An arginine on a helix of the target, the ribonuclease P protein component from Eubacteriales, is the most distinctive residue of this site, with a tyrosine beside it and an exposed strand edge nearby. A 63-residue minibinder meets this surface with two helices and a strand. All structures and outcomes here come from computational prediction, and none has been tested in the lab.

Target sequence: MNKALRLTNSASFNYIYRNGTALSSPILVLFYVKAAGLKFGVSVSKKVGGSVARNKAKRRIREAIRKILPRLGGNYNYVISAREGIADASFDDILGALLSLFEKAGHLKA

Starting binder: MEFNEEAFEKLVKVFKNGDASEDEMVKARIEFLDANPGYKVSIKEKPLEDPDEFEVTFIVKKL

Folding the sequences together gives this model.
Amino acid sequence: MNKALRLTNSASFNYIYRNGTALSSPILVLFYVKAAGLKFGVSVSKKVGGSVARNKAKRRIREAIRKILPRLGGNYNYVISAREGIADASFDDILGALLSLFEKAGHLKA
Amino acid sequence: MEFNEEAFEKLVKVFKNGDASEDEMVKARIEFLDANPGYKVSIKEKPLEDPDEFEVTFIVKKL
């Protein structure tokens, strides 16, 4: 995922948590708020495991975002939060869950 | 099927607390969404002219 698309500071995460919309699946939570551009933050629950497991989850989520990105057209800041069940999920499960959340948000292009 | 009012009341209480941590806010949202599958929740904080007051709007929508 392009570093220019990364949400980089805690104030931006906090703003989304306080002023955003949230919806969830068994393995992911999607937070979003309207913004001037398009940025993505990734957060992983400590219940996923140690630093190696959490970093693997972050990389897989960022790759899923990269595959979905051509289907997103709005100006939003997003946070994708991994729940503990992600440790047992395949990449296809992660991609499918994230697509479903964007679809339910109404953010996927036709 | 039924909206879980207790989970909603807990969510409101966390966001009315001006001292809630980021972790507490995220936990409250997740607990609300788990208690109310098939919903999304939008929250907006708006400062008012009185610095001791702020407005919090909750919009809950069935998916």

Each round mutates the running best, initially the starting binder.

## Round 1

E22Q+L33I+I43N changes the binder's second helix, where Glu22 touches target Tyr17 and Leu33 covers target Ala22, Leu23 and Ser24, and its strand, where Ile43 pairs backbones with target Gly20. The modelled interface deteriorates. No reliable pose emerges, so the responsible mutation is unclear.

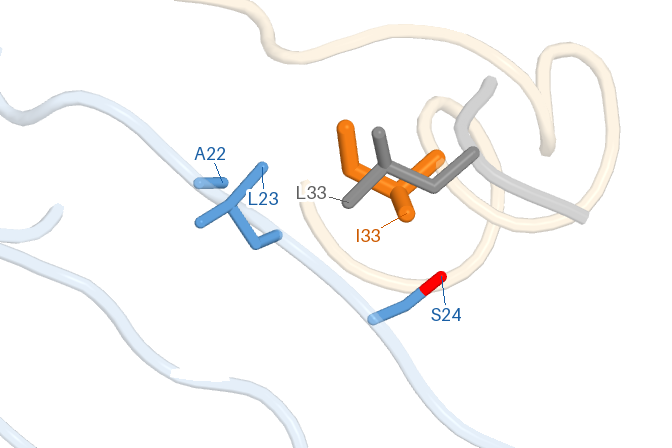
L33I beside target Ala22, Leu23 and Ser24, with the old side chain gray, the new one orange and target residues blue. Throughout, dashed lines are the polar contacts of just the one model drawn; the text counts only contacts that most of the models share.

## Round 2

V26T+V41A replaces Val26, which rests against target Tyr17 and Phe31, and Val41, whose backbone pairs with target Ala22. The pair is computed to be strongly unfavorable, and the binder's placement becomes uncertain. A hydroxyl may suit the aromatic patch poorly, or alanine may weaken the strand.

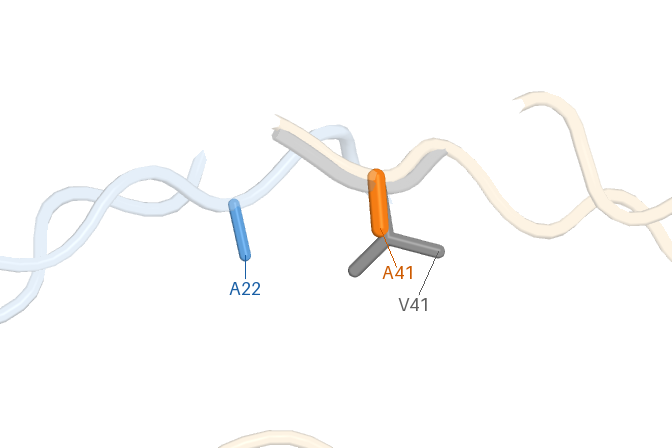
V41A next to target Ala22.

## Round 3

L33I+K44R alters the leucine over target Ala22, Leu23 and Ser24, plus a strand lysine that grazes target Arg18 and Asn19. This is expected to hurt, and it yields no dependable pose. Isoleucine branches nearer the backbone and may fit the helix less well, though L33I is not tested alone.

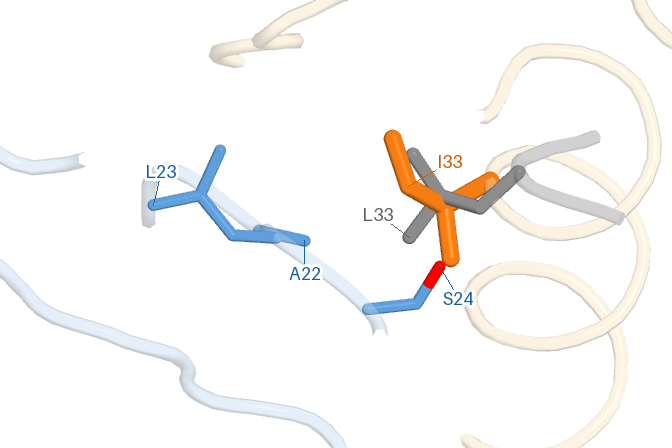
L33I with target Ala22, Leu23 and Ser24.

## Round 4

In A20G+E45A+L63I, loop residue Ala20 brushes target Arg18, and terminal Leu63 touches target Lys104. Strand residue Glu45 packs against and salt-bridges target Arg18, with a backbone hydrogen bond to Asn19. The modelled interface deteriorates sharply. Losing the charge pair is a plausible cause, but there is no trustworthy pose to check.

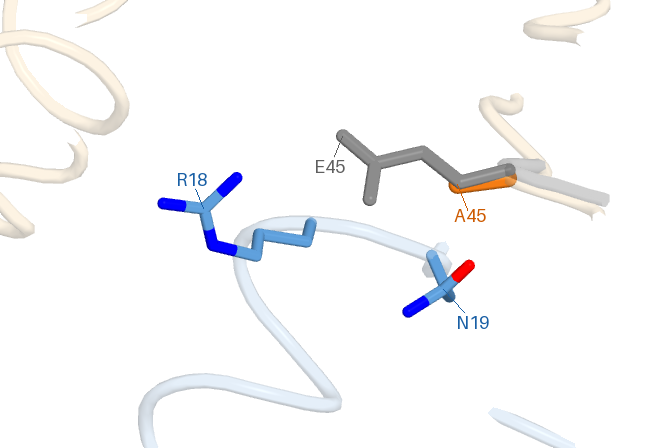
E45A near target Arg18 and Asn19.

## Round 5

K40Q+V41I changes strand neighbors: Lys40 lies against target Thr21 and Leu23, and Val41 pairs with target Ala22. The computed effect is neutral, so the starting binder stays. Both replacements preserve those contacts, suggesting that the lysine's charge is dispensable and either strand-friendly branched residue serves at 41.

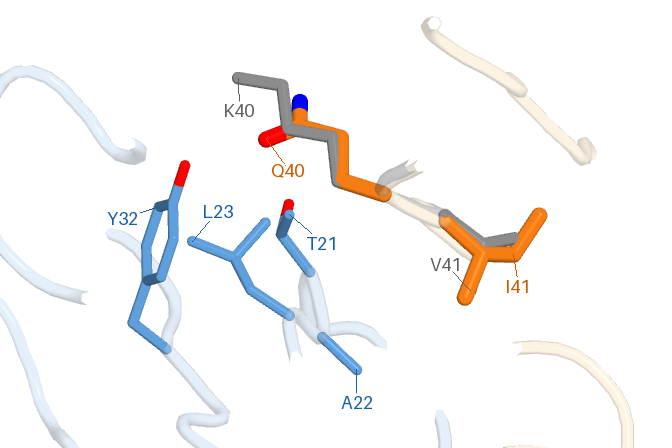
K40Q+V41I with target Thr21, Ala22, Leu23 and Tyr32.

## Round 6

R29T+K44N replaces Arg29 on the second helix, which hydrogen-bonds to the backbone of target Tyr17 and Gly20 and leans on Ala22 and Phe31. Binder Lys44 only skims target Arg18 and Asn19. The modelled interface improves greatly, making this the running best.

Thr29 hardly reaches target Ala22 and Phe31, while Asn44 hydrogen-bonds to target Asn19. Binder Ile43 gains packing against target Arg18, and binder Lys40 loses target Leu23. Removing a bulky arginine may let the strand settle, and shedding positive charge may ease the approach to Arg18. Neither mutation can claim the gain alone, but a residue with hydrogen bonds can evidently be replaceable.

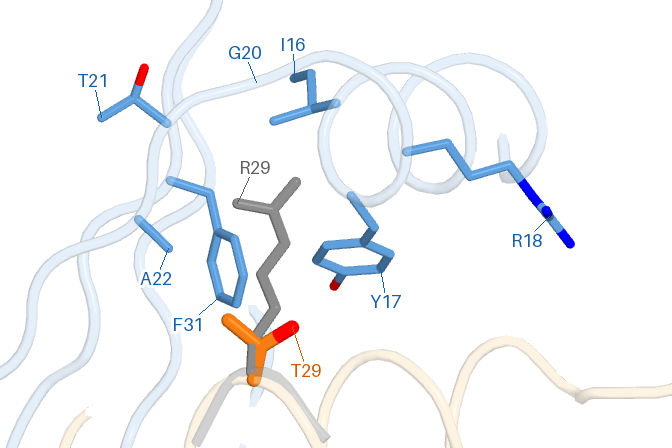
R29T among target Tyr17, Gly20, Ala22 and Phe31.

## Round 7

A20E+E22K changes Ala20, at the fringe of target Arg18, and Glu22, now against target Asn14. The result is computed to be unfavorable. Glu20 forms no salt bridge, Lys22 touches target Asn14 and Tyr17, and binder Phe15 gains contact with Arg18. These contacts do not explain the decline, although lysine may be unwelcome near a basic surface.

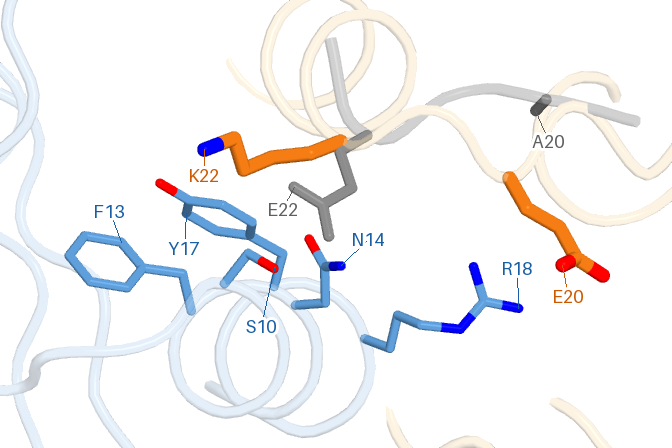
A20E+E22K with target Asn14, Tyr17 and Arg18.

## Round 8

M25A+I30T shrinks second-helix residues Met25, which contacts target Arg18, and Ile30, which contacts target Val29. The pair is expected to help and joins the running best.

Ala25 largely lets go of Arg18, which binder Phe15 now packs against. Thr30 retains target Val29 and adds Arg83. Threonine, with its methyl and hydroxyl, may suit this boundary between nonpolar and charged surface, though its contribution is not isolated.

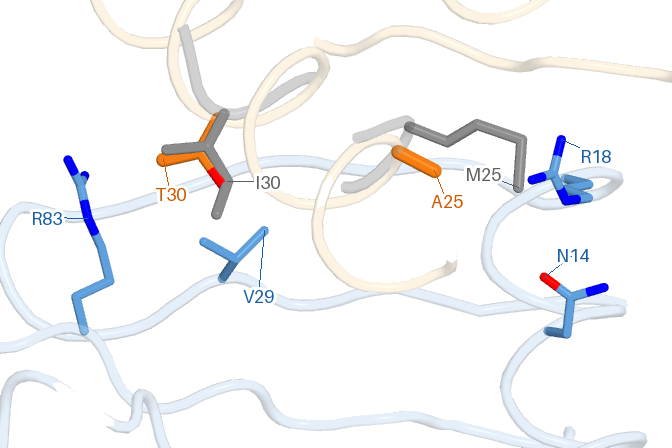
M25A+I30T with target Asn14, Arg18, Val29 and Arg83.

## Round 9

K40W+I43V alters Lys40, against target Thr21, and Ile43, which packs against target Arg18 and pairs with Gly20. The modelled interface deteriorates badly, leaving no convincing pose. Tryptophan may crowd the strand edge, or valine may fall short of Arg18.

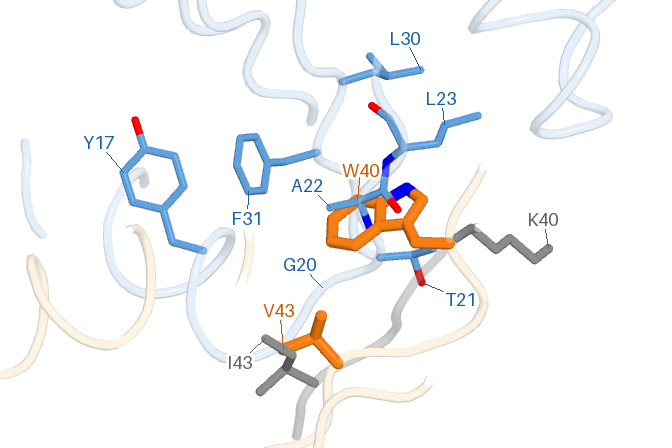
K40W+I43V laid onto the earlier pose, near target Gly20, Thr21 and Leu23.

## Round 10

F15M+E22L+L33M changes first-helix Phe15, against target Arg18; Glu22, against target Asn14 and Tyr17; and Leu33, over target Ala22, Leu23 and Ser24. Together they are expected to hurt substantially. The binder cannot be placed reliably, so the reasons are guesses: position 22 may need polarity, or 33 may need leucine's shape.

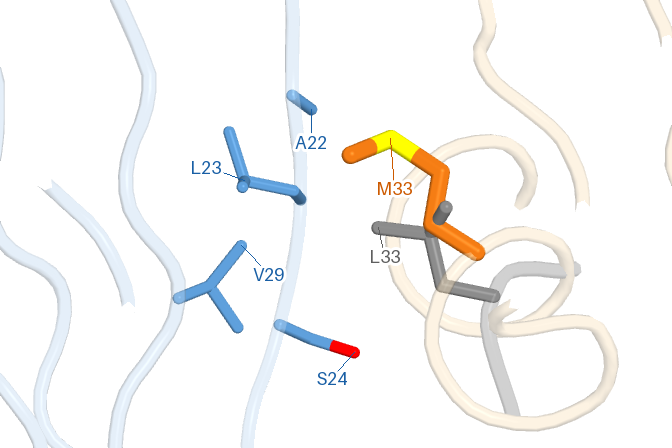
L33M laid onto the earlier pose, by target Ala22, Leu23, Ser24 and Val29.

## Round 11

F15M+E22Q+A25M replaces Phe15, on target Arg18, and Glu22, on target Asn14 and Tyr17, and restores methionine where Ala25 scarcely meets Arg18. This is computed to be favorable and becomes the running best.

Met15 packs against target Arg18 and adds a backbone hydrogen bond to it. Gln22 keeps the earlier packing and hydrogen-bonds to target Ser10 and Asn14, while Met25 spans target Tyr17 and Arg18. A backbone hydrogen bond to Arg18 passes from binder Ala20 to Asn17, and binder Asp23 gains a salt bridge to target Lys46.

Glutamine can donate as well as accept hydrogen bonds, and flexible methionines may mold around the arginine. Both F15M and E22Q appeared in rejected combinations, so a group's outcome need not apply to each member.

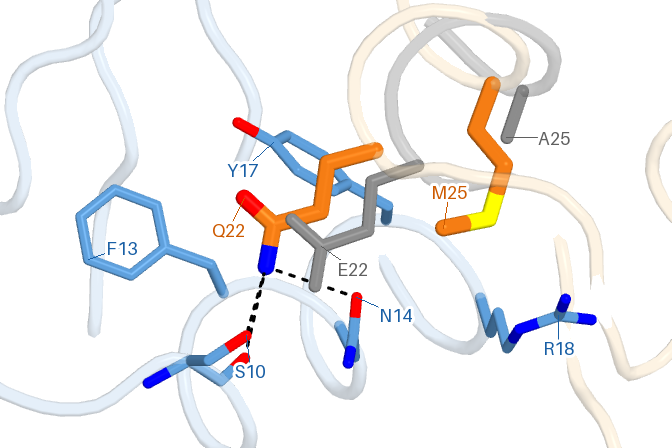
E22Q+A25M with target Ser10, Asn14, Tyr17 and Arg18.

## Round 12

V41I+I43L+E45A runs along the binder strand. Val41 pairs with target Ala22, Ile43 contacts target Gly20 and Arg18, and Glu45 bonds to target Arg18 and Asn19. The modelled interface deteriorates markedly.

The backbone hydrogen bonds survive, but Arg18 loses its salt bridge and its packing with binder positions 43 and 15. Binder Gln22 also stops packing against target Asn14. Since V41I was tolerated in round 5, the other mutations are likelier causes.

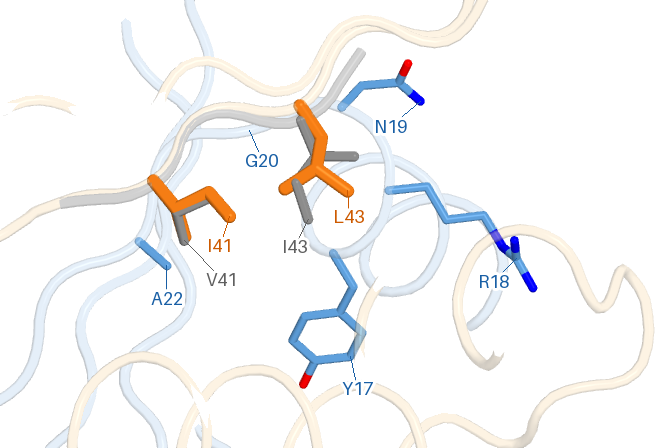
V41I+I43L along target Arg18, Gly20 and Ala22.

## Round 13

F32A+I43L changes second-helix Phe32, which has no consistent target contact, and Ile43, beside target Arg18 and Gly20. The combination is computed to be highly unfavorable. Leu43 keeps its backbone pairing but loses Arg18, and hydrogen bonds from binder Asn17 to target Arg18 and binder Gln22 to target Asn14 disappear. Removing phenylalanine may also loosen the binder's core.

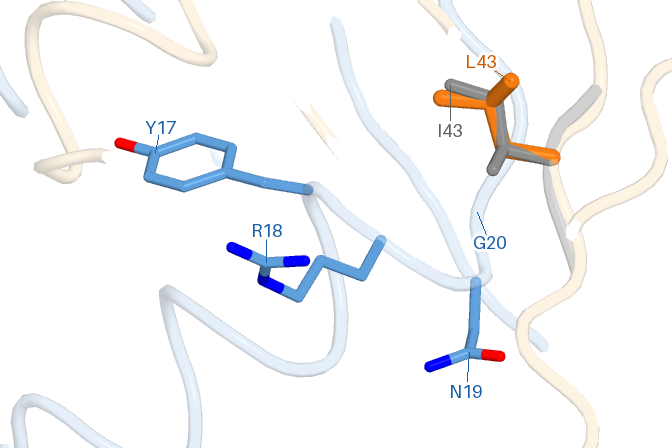
I43L near target Tyr17, Arg18, Asn19 and Gly20.

## Round 14

I43L+E45A replaces the isoleucine lying against target Arg18 and the glutamate pairing with its charge. This is expected to hurt severely. Both side-chain interactions vanish, along with binder Met15's packing on Arg18, while the backbone bonds to target Gly20 and Asn19 persist. Strand pairing apparently cannot compensate for a poorly held arginine.

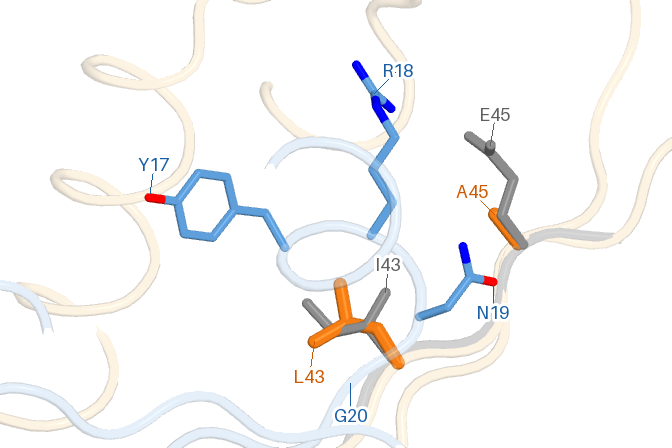
I43L+E45A with target Arg18, Asn19 and Gly20.

## Round 15

A35G+I43L alters second-helix Ala35, which lacks a steady target partner, and Ile43, against target Arg18 and Gly20. The modelled interface deteriorates. Leu43 again retains Gly20 and loses Arg18. Glycine may weaken the helix, but the recurring loss suggests that isoleucine's shape matters, even though I43L always has company.

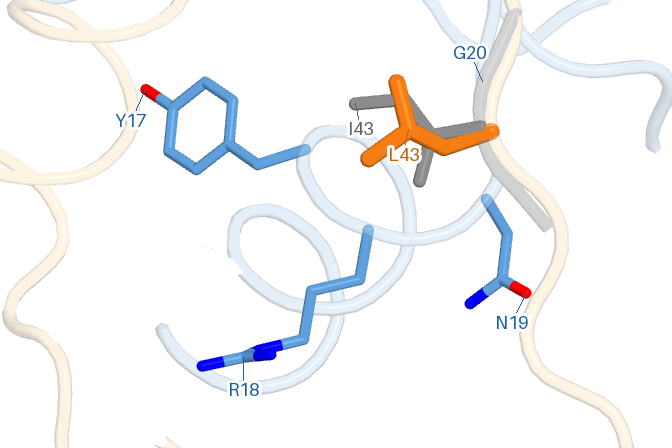
I43L beside target Arg18 and Gly20.

## Round 16

K27E+E45A changes second-helix Lys27, without a regular target contact, and Glu45, the partner of target Arg18 and Asn19. The pair is computed to be unfavorable. Glu27 gains a salt bridge to target Lys47, and Ala45 keeps its Asn19 bond while packing and pairing backbones with Arg18. These additions seemingly fail to replace the Arg18 salt bridge.

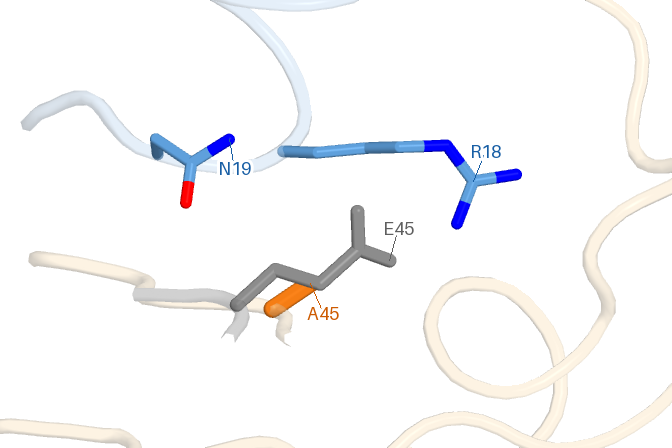
E45A next to target Arg18 and Asn19.

## What the target wants

The overall best comes from round 11 and carries F15M+E22Q+R29T+I30T+K44N. Its interface is modelled with confidence and improves greatly on the start.

Final binder: MEFNEEAFEKLVKVMKNGDASQDEMVKATTEFLDANPGYKVSINEKPLEDPDEFEVTFIVKKL

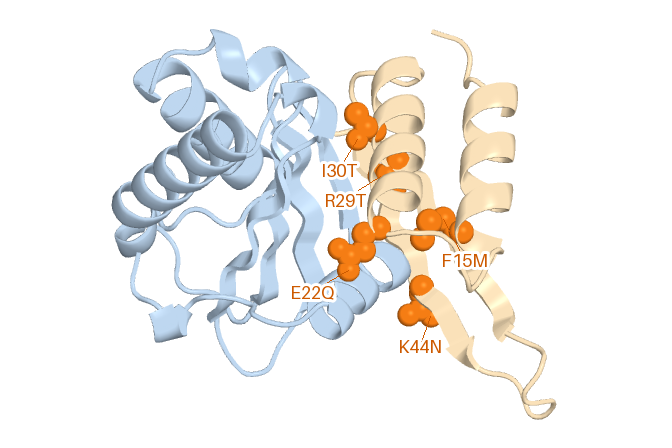
The final complex, with the target pale blue, the binder pale orange and side chains that differ from the start as orange spheres.

The predictions favor surrounding target Arg18 with nonpolar side chains, here binder Met15, Met25 and Ile43, while Glu45 answers its charge. They also favor strand-forming residues at binder 41 and 43, paired with the backbones of target Ala22 and Gly20.

Along the second helix, the preferred design puts an amide at 22 for target Ser10 and Asn14, valine at 26 for Tyr17 and Phe31, compact threonines at 29 and 30, and leucine at 33 over the target strand. Binder Asp23 and Asp34 meet target Lys46 and Arg83, though neither aspartate is varied.

The predictions argue against removing Glu45, substituting even similar residues for Ile43 or Leu33, and keeping the Arg29 and Lys44 pair. Because every round combines mutations, these preferences for individual positions remain inferences.